Antibody Fv design against a Bacteroides DUF3853 family protein

Target, a DUF3853 family protein from Bacteroides (possibly one domain of it): MIGAERIPDDTPLFKLTVGELKTFIESIIPQAPVTKEKKYVYGYKGIAEIFQCSLSKAQSIKMSGAIDKAIIQTGRIIKVDVDLALKLLQK

Starting Fv: VH: QVQLQQSDAELVKPGASVKISCKASGYTSKDFGLHWAKQKPEQGLEWIGYIDTDDGETKYNEKFKGKATLTADKSSSTAYMQLNSLTSEDSAVYFCKRFVPSHWGQGTTLTVSS VL: DIQMTQSPASLSVSVGETVTITCRASENVNFFVAWYQQKQGKSPQLLVYAAYRLADGVPSRFSGSGSGTQYSLKINSLQSEDFGSYYCQHSWDGTMTFGGGTRLEIK

Predicted starting complex, target first:
Amino acid sequence: MIGAERIPDDTPLFKLTVGELKTFIESIIPQAPVTKEKKYVYGYKGIAEIFQCSLSKAQSIKMSGAIDKAIIQTGRIIKVDVDLALKLLQK
Amino acid sequence: QVQLQQSDAELVKPGASVKISCKASGYTSKDFGLHWAKQKPEQGLEWIGYIDTDDGETKYNEKFKGKATLTADKSSSTAYMQLNSLTSEDSAVYFCKRFVPSHWGQGTTLTVSS
Amino acid sequence: DIQMTQSPASLSVSVGETVTITCRASENVNFFVAWYQQKQGKSPQLLVYAAYRLADGVPSRFSGSGSGTQYSLKINSLQSEDFGSYYCQHSWDGTMTFGGGTRLEIK
Repeated sequence: MIGAERIPDDTPLFKLTVGELKTFIESIIPQAPVTKEKKYVYGYKGIAEIFQCSLSKAQSIKMSGAIDKAIIQTGRIIKVDVDLALKLLQK
Repeated sequence: QVQLQQSDAELVKPGASVKISCKASGYTSKDFGLHWAKQKPEQGLEWIGYIDTDDGETKYNEKFKGKATLTADKSSSTAYMQLNSLTSEDSAVYFCKRFVPSHWGQGTTLTVSS
Repeated sequence: DIQMTQSPASLSVSVGETVTITCRASENVNFFVAWYQQKQGKSPQLLVYAAYRLADGVPSRFSGSGSGTQYSLKINSLQSEDFGSYYCQHSWDGTMTFGGGTRLEIK
């Protein structure tokens, strides 16, 4: 059974495929956190869907300031970072 | 600690009504309202509806309109579900739950038996 | 109402195996899907919300994924404490529907 993904330390670089070199480089670079695509919802309906509540409750949550750090407001548009809003209130 | 304490098990006759309570305690965060669910023995969960415990606004699963009525008493932090015109199909465990923070009551067993 | 079709209905597996449970929504539920674990005689417990977020205290061997109408719960390196029933739930557009459930039995 060949279970060797290891490349011997004395292997000349010119003997590596591009794939082998890429895999080796990725293995020694400190792995950065995987950046997830941010998900957004909009308006009070969006807030209500995040928190599984009524529209009137969503309005109360927004007006209280409890999720202000998750809100990006551009003019009349209320844009909410779903992950951050849940993190702020979901325990 | 967050707690949702439900009323005790009920044994009732067909055609009767029952009122199940769910009392909230230990919350330090915002109240997001309560949901109710039904679970028959060895079967899955069904969503019954939602109540905003501040203003009494409700939403119902269409299957349960006319069967279930949700109310809340803000002063006692207690929500209620009334089930009308009971049949054997209503025999189940009923849960109250909230999503934020996620917590479920212990369940109330309803047995409808002649 | 939006229906959630969950599969499989039951599954018998050994400790250490990887399992995947799926839910198909009848309409786009836009990642508003939660997964619950229920052990016999107990109330359900939240595992995953927003399709992919682990609830506090849930082991990293659990993961959720999906988008649109297709969603999955994956359990890597199954442990003996993982047996029980699992339910998906959507919360899109002001209504909620649970999937039919998956009973996970340890072989």

Binder residues carry the prefix VH or VL and are numbered sequentially along each chain; residues without a prefix belong to the target. All structures and binding outcomes here are computer predictions, and none is measured.

The site centers on target residues E49 to K57. VH CDR-H2 faces the polar S54, S56 and K57, while CDR-H1 and CDR-H3 cover a hydrophobic patch of F51, I61 and L89. Both chains meet around Q52. VL lies against V41, E49, I50, V82 and L86, and reaches the lysines K36, K39 and K45. Each step modifies the working design, the best one so far, beginning with the starting Fv.

1. VH D55H/E57Y and VL F32Y. Both VH carboxylates hydrogen-bond to S56, and VL F32 rests against V41, E49 and I50. The combination is expected to reduce affinity sharply and is dropped. The variant has no reliable modelled pose, so its contacts cannot be read. Rings may be poor substitutes for the acids beside S56, or the added VL hydroxyl may not fit.

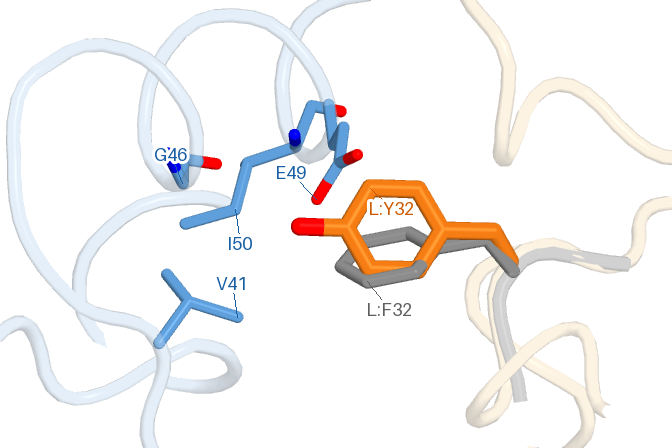
VL F32Y overlaid on the earlier pose, with the old side chain in gray, the new one in orange and target V41, G46, E49 and I50 in blue. Each close-up shows one of several predicted models, with close polar atoms joined by dashes; the text counts only contacts that most of the models share.

2. VH S29Y/K30I/F32L. In CDR-H1, VH S29 has no lasting contact, VH K30 grazes A66, and VH F32 lies on F51, I61 and L89. These swaps are expected to enhance affinity, and all enter the working design. VH Y29 now reaches A66 and L89, VH I30 meets I61, and VH L32 holds F51 and I61. Hydrogen bonds also appear elsewhere, to E49, Q52 and C53. The loop probably fits the hydrophobic patch better, though this step cannot divide the credit among the swaps.

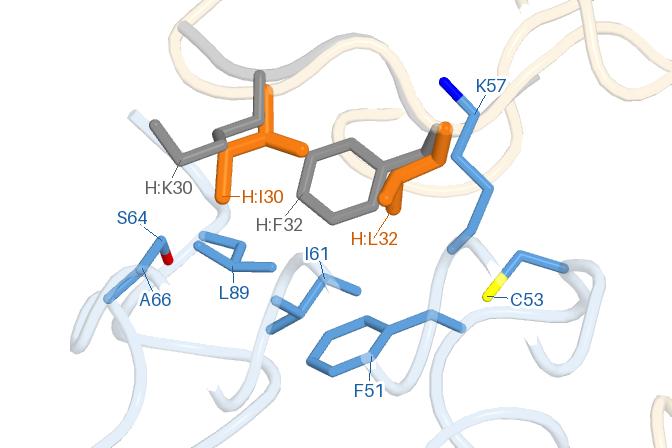
VH F32L and VH K30I near target F51, I61, A66 and L89, with the old binder overlaid on the new pose.

3. VL S91T. This CDR-L3 serine sits against Q52 and hydrogen-bonds to it through its own backbone. Predicted affinity hardly moves, so serine stays. Threonine makes the same contacts, and its extra methyl group seems to add nothing useful.

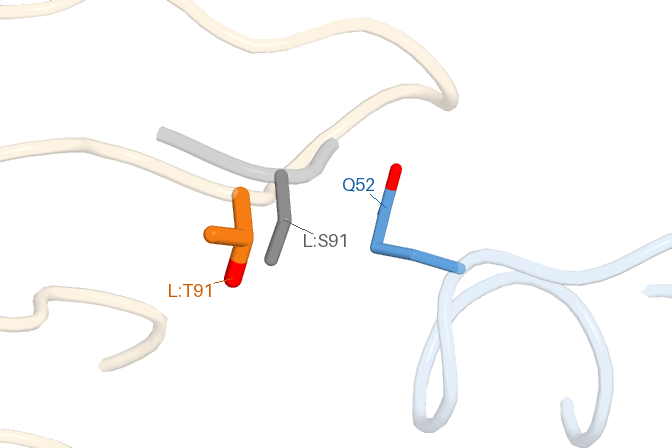
VL S91T beside target Q52.

4. VL Y52D. In the working design, this CDR-L2 tyrosine leans on K36. The swap is expected to enhance affinity and is kept. Aspartate still touches K36 and adds a salt bridge to K39. A negative charge likely suits this lysine-rich loop better than an aromatic ring, although several VH contacts also rearrange.

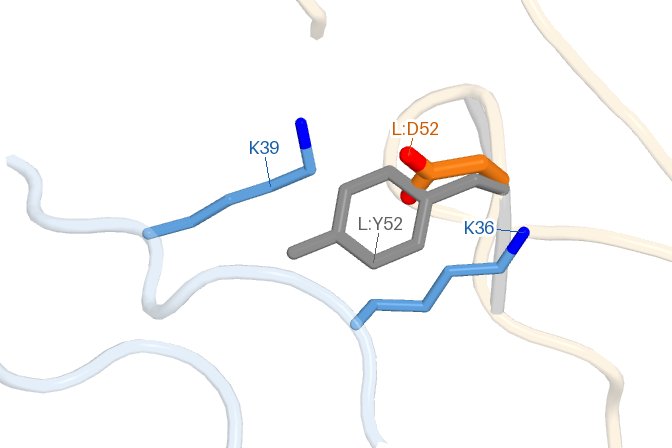
VL Y52D with target K36 and K39, the old binder overlaid on the new pose.

5. VL D56Y. The aspartate, at the end of CDR-L2, only brushes Q90. No real change in affinity is expected, and the swap is left out. Tyrosine finds no stable partner, which suggests that the position is too peripheral for a ring to help.

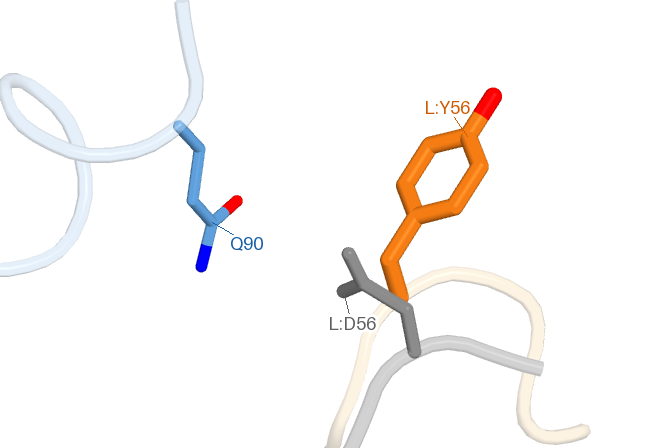
VL D56Y near target Q90.

6. VH H35L and VL F32T/S91Y. VH H35 touches Q52 and hydrogen-bonds to its backbone, VL S91 also touches Q52, and VL F32 covers V41, E49 and I50. A large reduction in affinity is expected, so the working design stands. No dependable pose emerges. Removing a polar partner of Q52 while adding bulk beside it could disrupt the center of the interface, but no swap is tested alone.

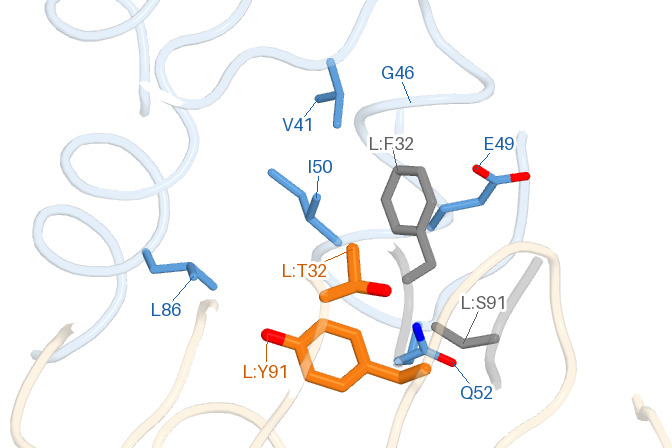
VL S91Y and VL F32T among target V41, E49, I50, Q52 and L86.

7. VH Y29F/F99Y and VL W92G. VH Y29 contacts A66, L89 and K91, VH F99 in CDR-H3 lies on F51 and Q52, and VL W92 rests on E49. Together the swaps leave expected affinity about level, and none is carried forward. VH F29 loses steady contact, VH Y99 keeps the old partners, and VL G92 only skims E49. The tryptophan ring may be dispensable, unless gains and losses cancel here.

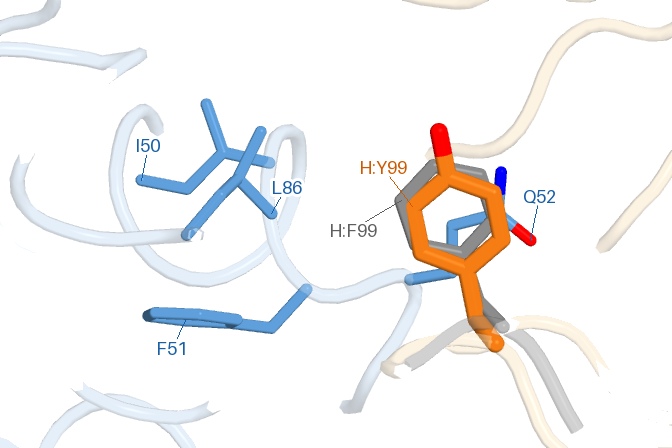
VH F99Y with target I50, F51, Q52 and L86.

8. VH L32I. The leucine sits on F51 and L89. Affinity is predicted to stay much the same, and leucine is retained. Isoleucine makes only glancing contact with F51, C53, K57, I61 and L89, while VH V100 settles onto F51. That added contact may offset the looser fit.

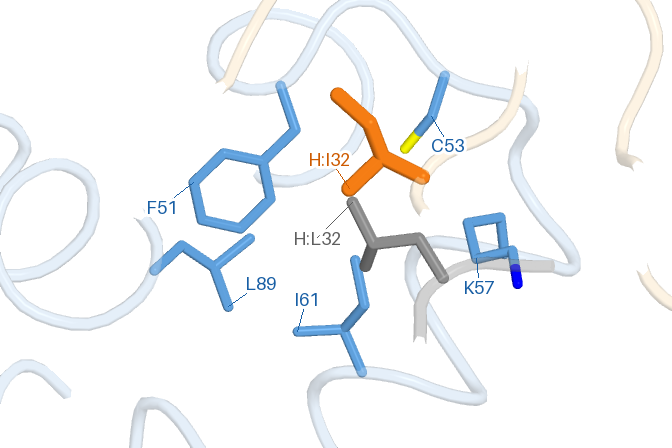
VH L32I among target F51, C53, K57, I61 and L89.

9. VH D52G and VL F31I/D52V. VH D52 hydrogen-bonds to S54 and lies against K57 in a salt bridge. VL F31 covers K39, V41 and V82, while VL D52 touches K36 and pairs with K39. This set is expected to reduce affinity greatly and is discarded. The model cannot place the variant with confidence. Stripping acids from beside K57 and K39 is a plausible cause, and losing the VL ring may contribute.

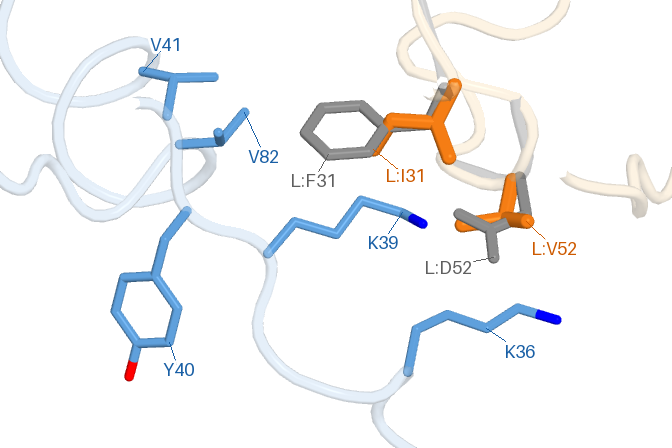
VL F31I/D52V overlaid on the earlier pose, near target K36, K39, V41 and V82.

10. VH Y50E/D52F and VL Y49H. VH Y50 lies along C53 and S54 and hydrogen-bonds to the S54 backbone. VH D52 engages S54 and K57, and the framework residue VL Y49 rests on L86. Expected affinity falls steeply, and the swaps are not kept. VH E50 scarcely reaches Q52, VH F52 touches C53 with no charge to offer K57, and VL H49 has little hold on L86. The loss of CDR-H2's polar contacts probably matters, along with poorer packing that extends to CDR-H1.

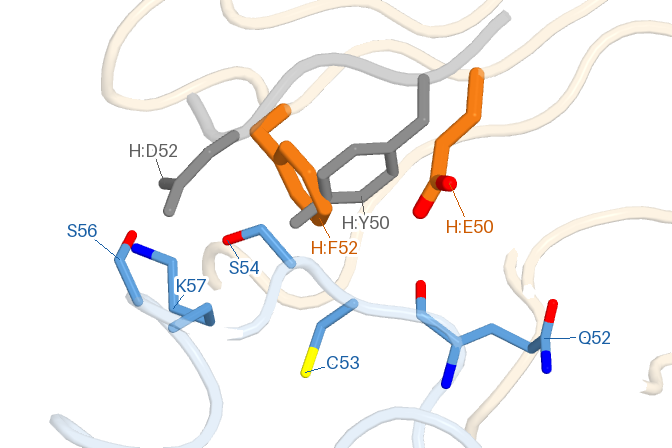
VH Y50E/D52F facing target Q52, C53, S54, S56 and K57.

11. VH D31Q. This CDR-H1 aspartate hydrogen-bonds to K57 through its backbone. The swap is predicted to be roughly neutral and is set aside. Glutamine keeps the bond, as makes sense for a main-chain contact, and some lost packing nearby has no evident cost.

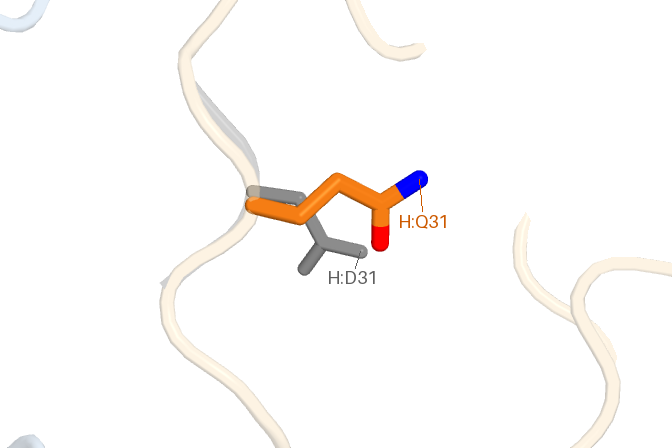
VH D31Q, with no target residue close enough to be drawn.

12. VH I30W/D52Y and VL D93K. VH I30 contacts I61 and L89, and VH D52 engages S54 and K57. VL D93 forms a salt bridge with K45 and a backbone hydrogen bond to E49. The swaps are expected to reduce affinity, leaving the working design unchanged. VH W30 has no stable contact, and VL K93 keeps only the backbone bond. VH Y52 lies on C53 and K57 and bonds to the backbone of F51 and Q52, while VH D55 pairs with K57. These new contacts apparently fail to repay the lost packing and original salt bridges.

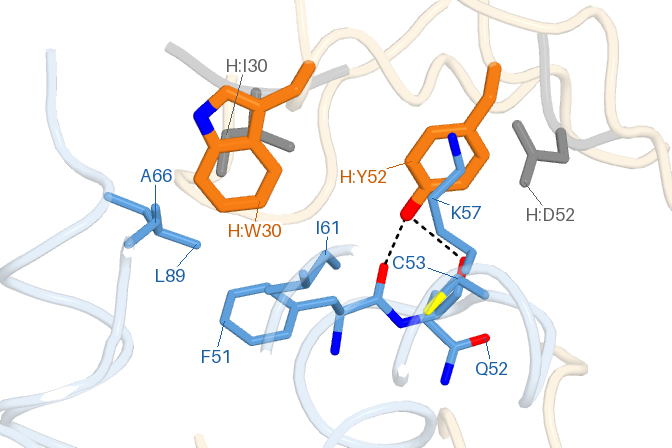
VH I30W/D52Y with target F51, Q52, C53, K57, I61 and L89.

13. VH D31S. The aspartate's contact is again its backbone hydrogen bond to K57. Expected affinity is essentially unchanged, so aspartate remains. Serine preserves the bond just as glutamine does, suggesting that neither charge nor side-chain length matters much here.

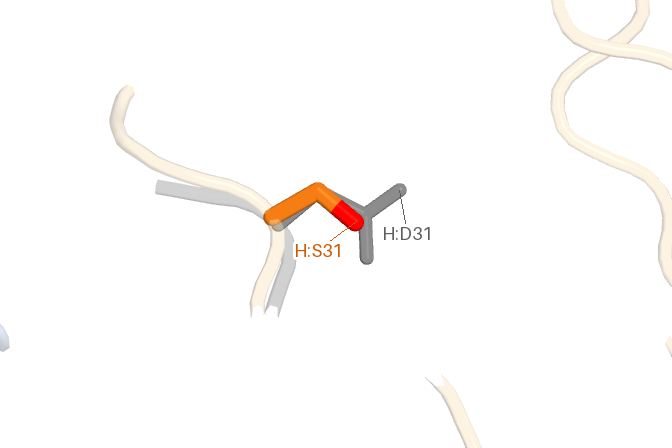
VH D31S, with no target residue within drawing range.

14. VH L32F. The starting phenylalanine returns in place of the leucine that touches F51 and L89. This is expected to reduce affinity, and leucine stays. The ring contacts L89 but not F51, and VH Y29 loses A66 and K91. With isoleucine tolerated and phenylalanine disfavored, the remodelled loop seems to fit best around a medium-sized aliphatic side chain.

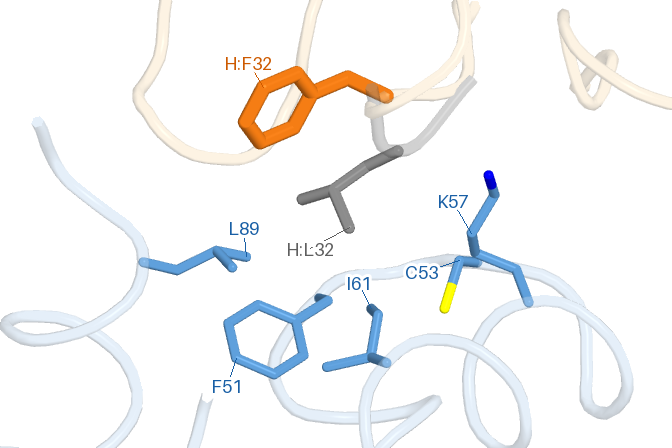
VH L32F among target F51, C53, K57, I61 and L89.

15. VL F32V. The CDR-L1 phenylalanine spans V41, E49 and I50. Valine is expected to enhance affinity and joins the working design. It touches only E49, and VH gives up contacts with A66 and S54, so the contacts do not explain the gain. One possibility is that the ring crowds this spot.

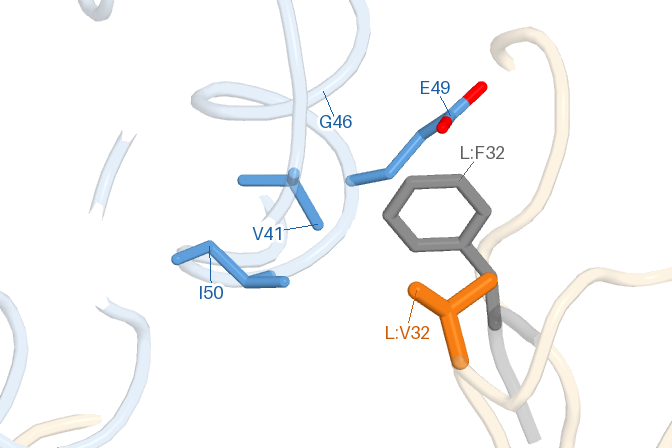
VL F32V beside target V41, G46, E49 and I50.

16. VH D52W. In the working design, this CDR-H2 aspartate forms a salt bridge with K57. On its own, the swap is expected to reduce affinity severely, and it is rejected. Tryptophan lies against K57, the pose shifts, and CDR-H1 loses contacts with F51, K57 and K91. VH D55 takes up a salt bridge to K57 without rescuing the prediction. The position likely needs both small size and negative charge, consistent with the earlier combinations that place glycine, phenylalanine or tyrosine here.

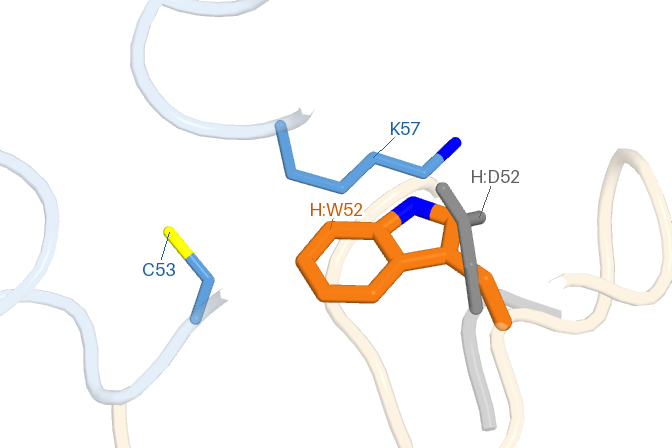
VH D52W with target C53 and K57, the old binder overlaid on the new pose.

17. VL V32N. The valine rests against E49. Little difference in affinity is expected, so valine is kept. Asparagine holds that contact and adds a hydrogen bond to E49, which may only repay the cost of taking polar groups out of water. Compactness appears to matter more than polarity here.

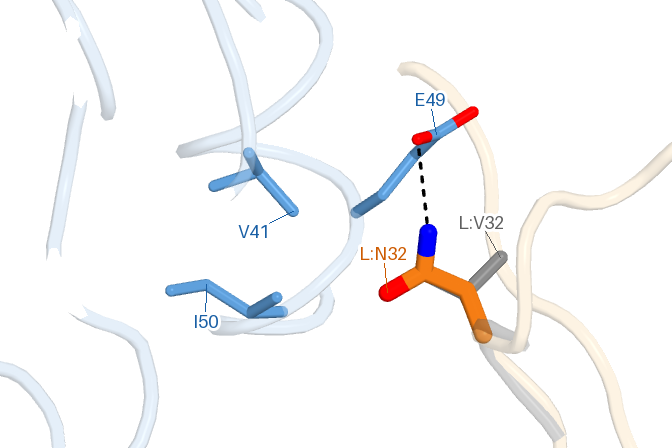
VL V32N beside target V41, E49 and I50.

18. VH Y29W/E57Q and VL R53T. VH Y29 touches L89 and K91, and VH E57 hydrogen-bonds to S56. In CDR-L2, VL R53 lies along K36, the like-charged K39 and D83, forming a salt bridge with D83 and a hydrogen bond to the E37 backbone. A reduction in affinity is expected, and the swaps are dropped. VH W29 moves to A66, VH Q57 only grazes S56, and VL T53 makes just a hydrogen bond to D83. Losing the arginine's reach and charge is a likely contributor, though the VH swaps may share the blame.

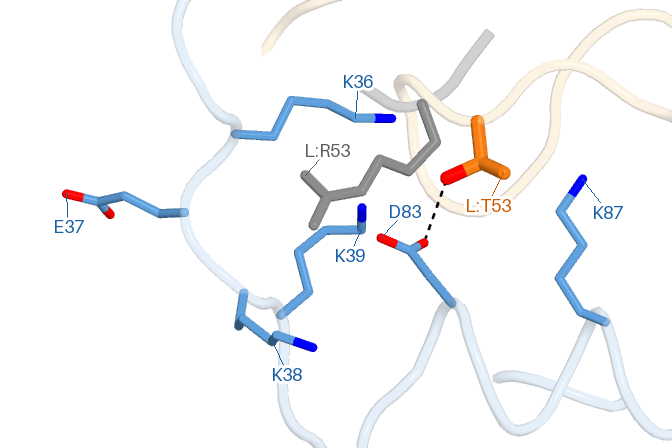
VL R53T near target K36, E37, K39 and D83.

The best design overall is the one from step 15, carrying VH S29Y/K30I/F32L and VL F32V/Y52D. Together these swaps are expected to enhance affinity greatly over the starting Fv, and the interface is modelled with confidence.

Final Fv: VH: QVQLQQSDAELVKPGASVKISCKASGYTYIDLGLHWAKQKPEQGLEWIGYIDTDDGETKYNEKFKGKATLTADKSSSTAYMQLNSLTSEDSAVYFCKRFVPSHWGQGTTLTVSS VL: DIQMTQSPASLSVSVGETVTITCRASENVNFVVAWYQQKQGKSPQLLVYAADRLADGVPSRFSGSGSGTQYSLKINSLQSEDFGSYYCQHSWDGTMTFGGGTRLEIK

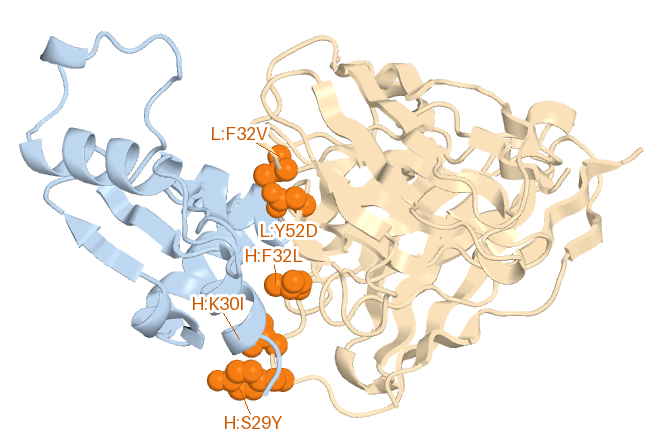
The whole final complex, with the target in pale blue, the binder in pale orange and the side chains that differ from the start as orange spheres.

Against this target, the predictions favor short acidic side chains facing the lysines. The clearest cases are VH D52 at K57 and VL D52 at K39. Over F51, I61 and L89 they favor a hydrophobic CDR-H1, with leucine or isoleucine at VH 32 alongside VH Y29 and VH I30, whose separate contributions are untested. At VL 32, next to E49, they favor a compact valine or asparagine over phenylalanine.

The favored design also keeps VH H35, VH F99 and a small VL 91 around Q52, VH Y50 on C53 and S54, and VH E57 at S56. On the light chain it keeps VL F31 on V41 and V82, VL Y49 on L86, VL R53 at D83 and VL D93 at K45. Support for these comes mostly from combined swaps and is less certain. The swaps tried at VH 31 and VL 56 make little predicted difference. What the predictions disfavor most clearly is a bulky ring at VH 52 and phenylalanine at VH 32 or VL 32, along with combinations that strip the polar partners of Q52, S54, S56 and K57.